Fitting a nanobody to a DUF5615 domain-containing protein

The site on this bacterial DUF5615 domain-containing protein mixes greasy isoleucine, leucine and valine side chains with charged arginines and lysines, across helices, loops and strands. A binder has to cover the hydrophobic parts without leaving polar groups short of partners. Every structure and binding effect described here is a computational prediction, not a measurement.

Target sequence: MQFLLDSCISSFAVRDLRSANYNALWIPEGGEDPGDEVIMRRALDENLILVTADKDFGELIFIYNKPHPAIIRLVDIPAKDQGKILLRLIEKHKDILEKKVIITVDRYRVRIRINE

Starting nanobody: QVQLVESGGGSVQAGGSLRLSCAASGKISNTDAAGWFRQAPGKEREGVAALLLALGFIYYADSVKGRFTVSLDNAKNTVYLQMNSLKPEDTALYYCAALNALSYSVADPKSYNYWGQGTQVTVSA

The predicted pose of the binder on its target:
Amino acid sequence: MQFLLDSCISSFAVRDLRSANYNALWIPEGGEDPGDEVIMRRALDENLILVTADKDFGELIFIYNKPHPAIIRLVDIPAKDQGKILLRLIEKHKDILEKKVIITVDRYRVRIRINE
Amino acid sequence: QVQLVESGGGSVQAGGSLRLSCAASGKISNTDAAGWFRQAPGKEREGVAALLLALGFIYYADSVKGRFTVSLDNAKNTVYLQMNSLKPEDTALYYCAALNALSYSVADPKSYNYWGQGTQVTVSA
Repeated sequence: MQFLLDSCISSFAVRDLRSANYNALWIPEGGEDPGDEVIMRRALDENLILVTADKDFGELIFIYNKPHPAIIRLVDIPAKDQGKILLRLIEKHKDILEKKVIITVDRYRVRIRINE
Repeated sequence: QVQLVESGGGSVQAGGSLRLSCAASGKISNTDAAGWFRQAPGKEREGVAALLLALGFIYYADSVKGRFTVSLDNAKNTVYLQMNSLKPEDTALYYCAALNALSYSVADPKSYNYWGQGTQVTVSA
């Protein structure tokens, strides 16, 4: 299970995932942000779970019907808490993260959408 | 399957305190969320406080922040609601509730699978 974290996700989350022995790639470490469509294609091609706070991926998926990876979307989660929340989500949802799932989490709500 | 039984309701003067208890028959820590709702006569059932057990967040309605505290005693398998600085507006039937779901909103009663019978709280001026 490998992760691709976009630029909206804090370095604290990257550190927490790596400390828990997950392979986590972080877009800012690779230079310029290549844009949402390129990020999504990379995650698909390399079988990476995309972690983001960006709503634009929803537009690509639901309006333009683009193929998508598994996605974890964090909404209004403080930077210092993102890593903890990710680790808890991964432990709880390991089996469904192998599918084309979209998990959207804020402090009051969890939404899980499974696409095949 | 979880069965929930509330206790600790009663009558109290404004400014007073009460502690509600919710004893669970199944292991409450295995649910995704557990907490408290209330319903006053003629009003909709509303979320009061909840523990997002899987994620570690705590929810409070704005009307009770700073006055109410929700907590879990795992050893006793019991959820508590400590209610301080009670107001007449807090008068309601209080329900314990818990949920297991892939998708949920902790303030939405429709998200909850398990409900207690309710305990009355009456706050007199």

Numbering runs sequentially along each chain, not by an antibody scheme. The nanobody's CDR1 reaches target K92, CDR2 covers the patch around target I85 and Y108, and CDR3 pairs with the backbone at target Y108, V110 and I112. Each replacement is made in the working design, the nanobody that is best so far.

One would expect the Y104N variant to bind far more weakly than the starting design. In CDR3, Y104 rests against target V110 and hydrogen-bonds with it, backbone to backbone. The variant has no reliable pose, so its contacts are unknown. Asparagine offers the same backbone groups, which suggests that the ring helps hold them in place. Tyrosine stays.

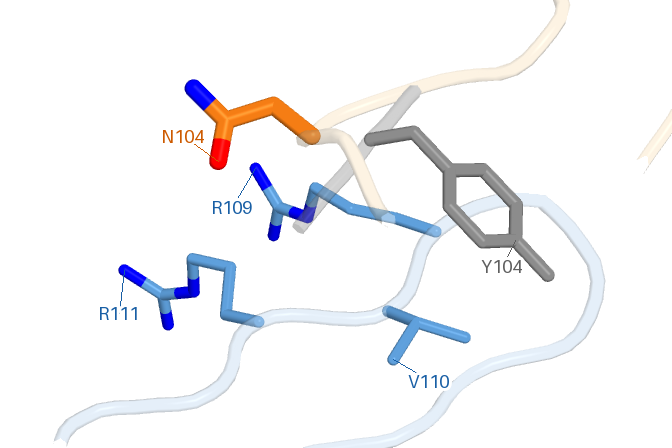
Y104N, overlaid on the earlier pose near target R109, V110 and R111, with the old side chain gray, the new one orange and target residues blue. In every panel, a dashed line is a polar contact in that particular model; the discussion ignores those that don't recur across predictions.

As far as predicted binding goes, S103W is strongly detrimental. S103 in CDR3 hydrogen-bonds to the backbone of target I112. Tryptophan gives that up and lies against target R111, while binder L102 gains contact with target I96. The extra packing apparently cannot repay the lost bond or the cost of fitting a rigid ring, and serine stays.

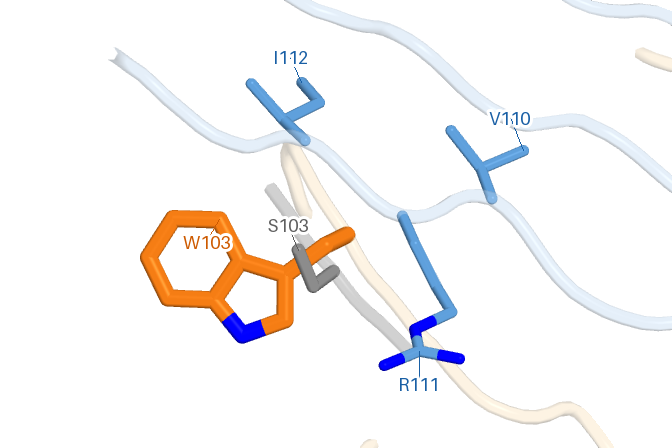
S103W beside target V110, R111 and I112.

It would seem that A54L+S105T leaves predicted affinity higher. In CDR2, alanine only grazes target R88, whereas leucine lies against R88 and K92, whose long carbon stems suit a hydrophobic partner. Binder L55 also gains contact with target V105 and V110. In CDR3, threonine merely brushes target Y108 and R109, where serine sat against R109. Neither replacement can be credited alone, and both enter the working design.

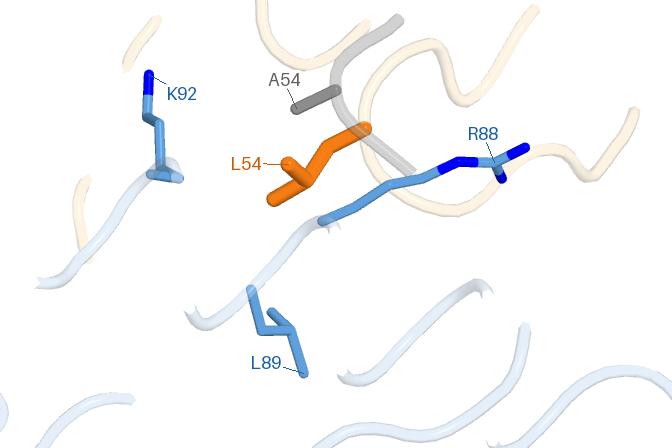
A54L beside target R88, L89 and K92.

What Y59F produces in the model is essentially unaltered binding. Either ring at this CDR2 position leans on target Y108, so the hydroxyl seems to add little. The working design keeps tyrosine.

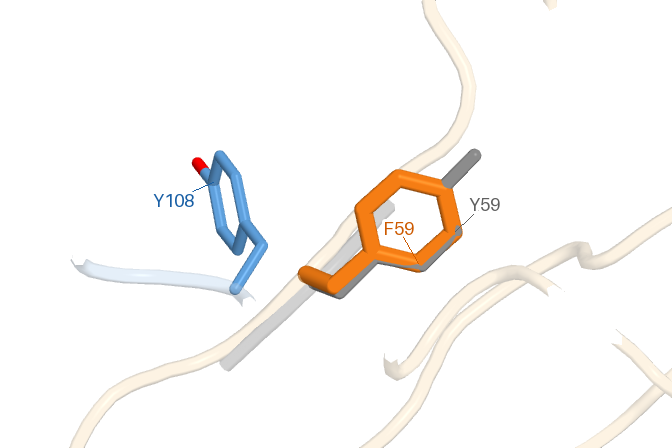
Y59F beside target Y108.

Against the working design, S103L+V106W is predicted to make a far poorer binder. Both positions anchor CDR3: S103 bonds to the backbone of target I112, and V106 pairs with the backbone of target Y108 while touching that residue. No dependable pose emerges. Leucine has no side-chain hydrogen bond to offer and tryptophan may crowd the pairing, but their effects cannot be separated. Both are dropped.

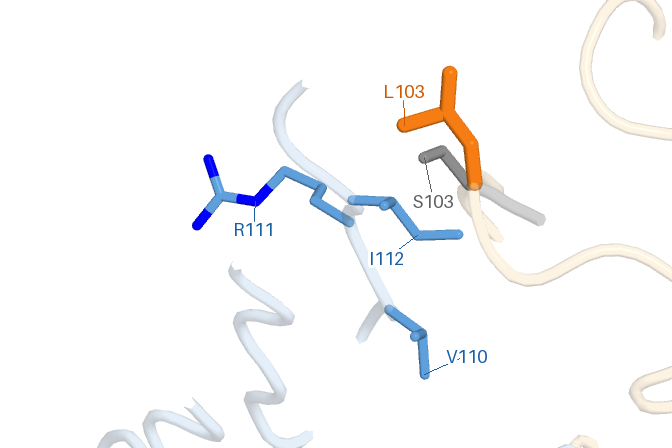
S103L beside target V110, R111 and I112.

L54N is predicted to roughly preserve affinity. Asparagine makes only glancing contact with target R88 and K92, and binder L55 trades target V105 and V110 for I85 and L89. Leucine's packing at 54 thus looks dispensable, perhaps because its neighbour finds other hydrophobic partners. With nothing gained, L54 stays.

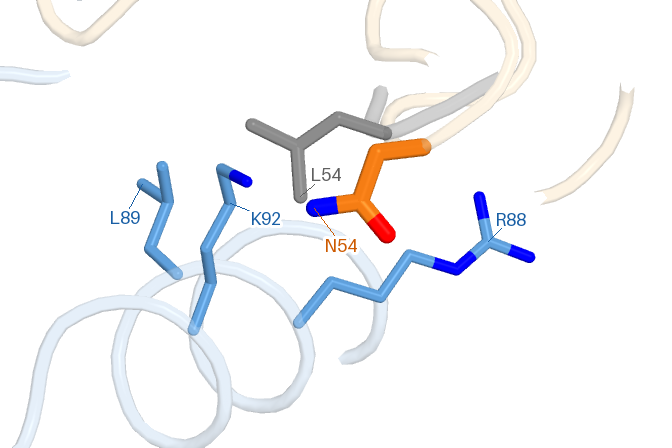
L54N beside target R88, L89 and K92.

One would expect the Y104F variant to bind more tightly than the working design. Phenylalanine keeps both the backbone pairing and the packing with target V110, so the contacts do not explain the gain. Possibly this hydrophobic spot suits a ring with no hydroxyl to strip of water. F104 is carried forward.

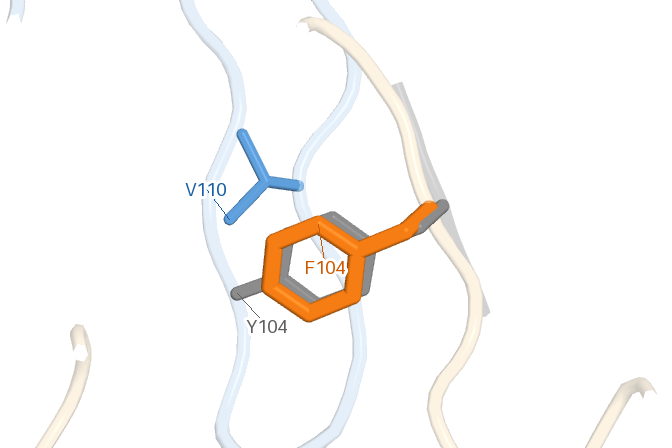
Y104F beside target V110.

For predicted binding, F57E is detrimental. The CDR2 phenylalanine spreads over target I77, D81, I85 and R107. Glutamate still touches R107 and forms a salt bridge with it, but leaves the isoleucines and brings its negative charge close to D81. Lost hydrophobic cover and repulsion probably outweigh the new bridge, and F57 stays.

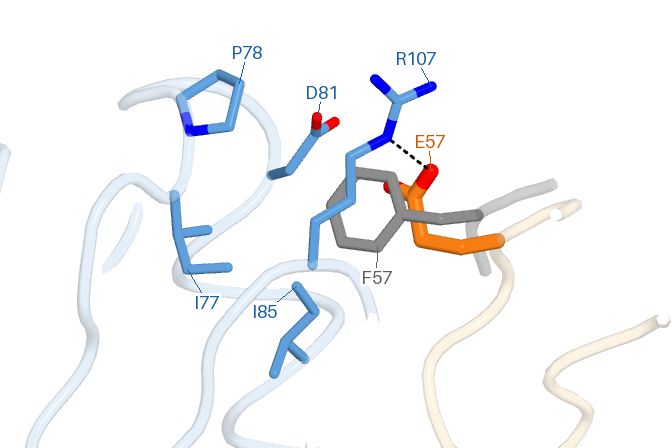
F57E among target I77, P78, D81, I85 and R107.

It would seem that D32N+F104Y leaves predicted affinity much lower. In CDR1, D32 touches target K92 and forms a salt bridge with it; neutral asparagine makes only a hydrogen bond. Position 104 keeps its contacts with target V110 but undoes the earlier gain. That reversal is presumably part of the loss, and the size of the drop suggests that the charge matters too. Neither is kept.

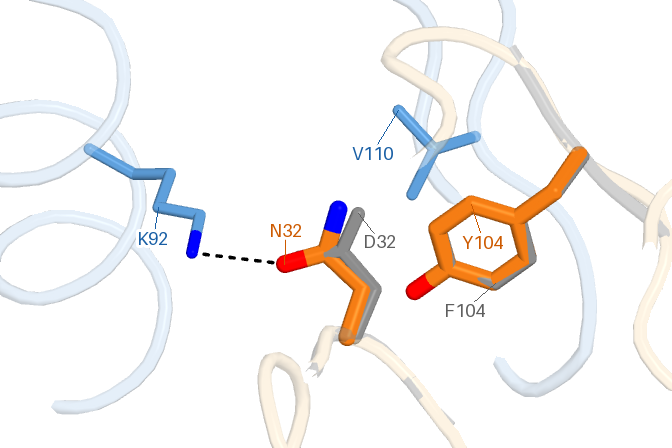
D32N+F104Y with target K92 and V110.

What A101G+S103T produces in the model is weaker binding. In CDR3, glycine loses alanine's faint contact with target K92. Threonine skims target V110, R111 and I112 without serine's hydrogen bond, although binder T105 settles against target R109. A floppier loop or the missing bond could be responsible, and the pair is set aside.

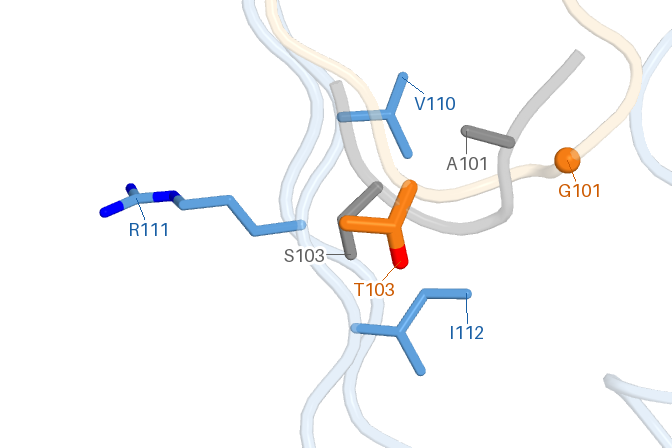
A101G+S103T near target V110, R111 and I112.

Against the working design, L102S is predicted to leave the binder about unchanged. The CDR3 leucine sits against target I112, while serine has only light contact with target H93, V110 and I112. The backbone of binder A101 gains a hydrogen bond to target K92, while binder L54 and L55 lose their packing and hydrogen bond, respectively, with target R88. These shifts may offset one another. L102 stays.

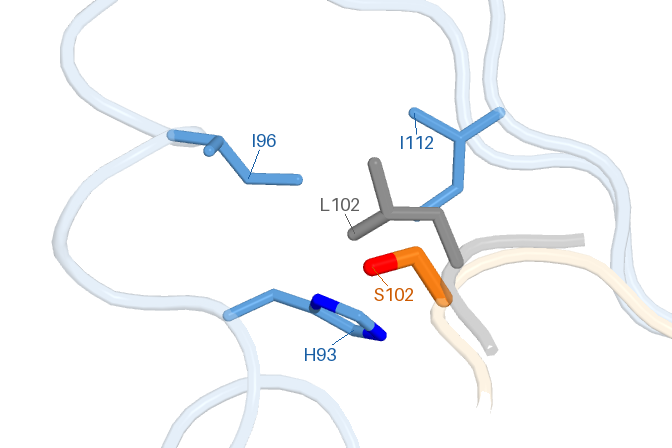
L102S near target H93, I96 and I112.

L52M+L102A is predicted to keep affinity about level. In CDR2, methionine rests on target Y108 as leucine does. Alanine at 102 only brushes target K92, H93, V110 and I112, and the A101 backbone again bonds to K92. Binder L55 trades target V110 for I85, and binder L54 leaves target R88. A large side chain at 102 again looks optional, but the working design stands.

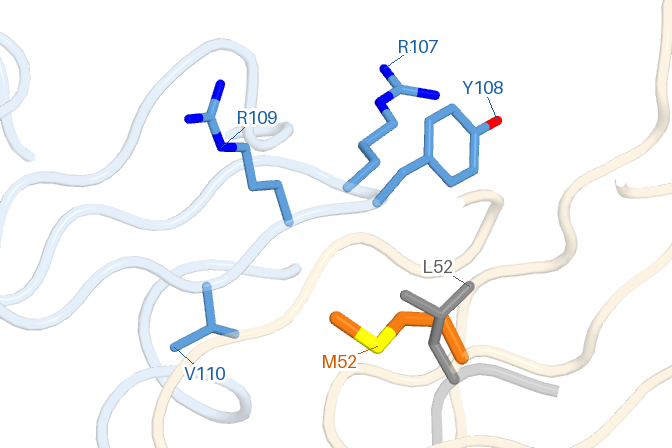
L52M near target R107, Y108, R109 and V110.

One would expect the L52D variant to bind more weakly than the working design. Aspartate loses leucine's contact with target Y108 and finds no lasting partner. Binder L54 and F57 also slip from target R88 and D81, respectively, though binder L55 gains target L89. A short, charged side chain seems a poor substitute for hydrophobic packing on the ring, so L52 stays.

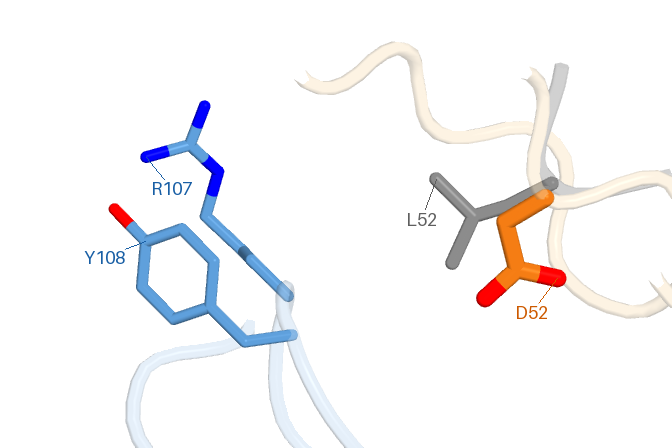
L52D near target R107 and Y108.

As far as predicted binding goes, S103Q is beneficial. Glutamine keeps the hydrogen bond to the backbone of target I112 and adds packing against R111 and I112. Nearby, binder N100 gains a hydrogen bond to target K92, and binder L102 moves from I112 to K92, bonding through its backbone to target H93. Binder L54 loses K92, and L55 its bond to target R88. Unlike tryptophan, glutamine adds surface while retaining the polar anchor, which may explain the gain. It joins the working design.

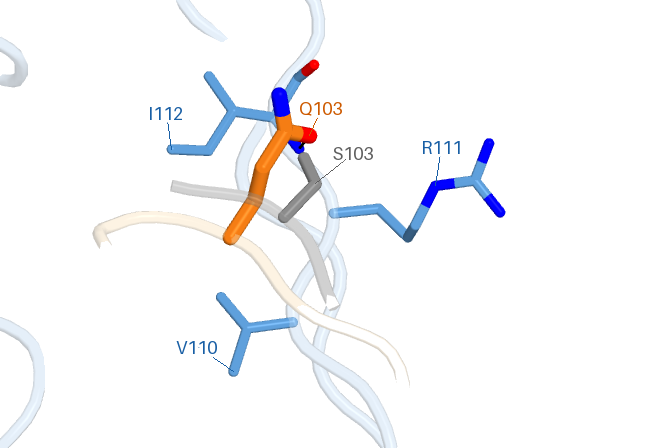
S103Q beside target V110, R111 and I112.

It would seem that F104Y leaves predicted affinity lower. Backbone pairing and packing with target V110 persist, so the contacts again give no reason. The preference for a ring without a hydroxyl holds with Q103 alongside, and F104 stays.

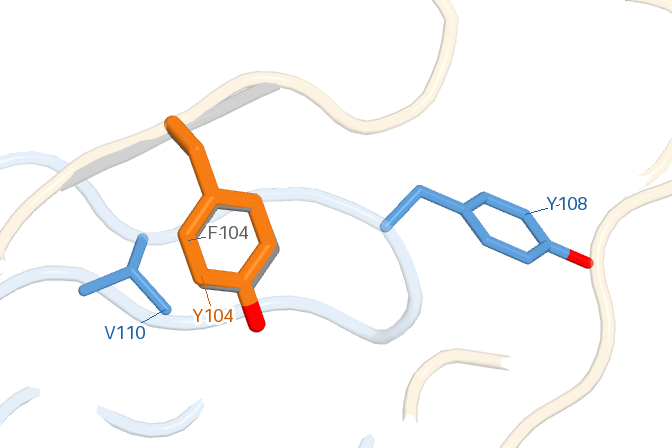
F104Y near target Y108 and V110.

The best design overall carries A54L+S103Q+Y104F+S105T. It has a confidently modelled interface and is predicted to bind far better than the starting nanobody.

Final sequence: QVQLVESGGGSVQAGGSLRLSCAASGKISNTDAAGWFRQAPGKEREGVAALLLLLGFIYYADSVKGRFTVSLDNAKNTVYLQMNSLKPEDTALYYCAALNALQFTVADPKSYNYWGQGTQVTVSA

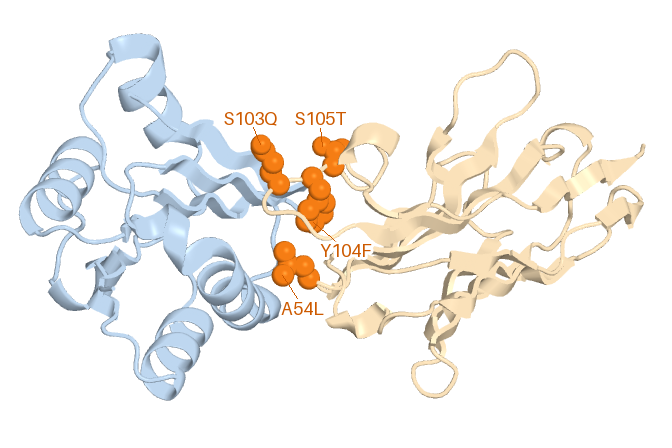
The final complex, with the target pale blue, the binder pale orange and side chains that differ from the start as orange spheres.

The predictions favor a CDR3 that follows the target's backbone, with binder positions 106, 104 and 103 bonded to target Y108, V110 and I112. Position 104 prefers phenylalanine to tyrosine, and either to asparagine. Position 103 does best with glutamine, which both packs and hydrogen-bonds. Tryptophan there is unfavorable, and leucine, threonine and a bulky residue at 106 are suspect, though seen only in paired replacements.

In CDR2, the predictions favor hydrophobic cover: an aromatic ring at 57 over target I77 and I85, leucine or perhaps methionine at 52, and tyrosine or phenylalanine at 59 against target Y108. Binder L55 supplies further packing, though no alternative is tested. Acidic residues are best avoided at 52 and 57, while the one at 32, facing target K92, appears worth keeping. Binder positions 54 and 102 tolerate smaller, polar side chains.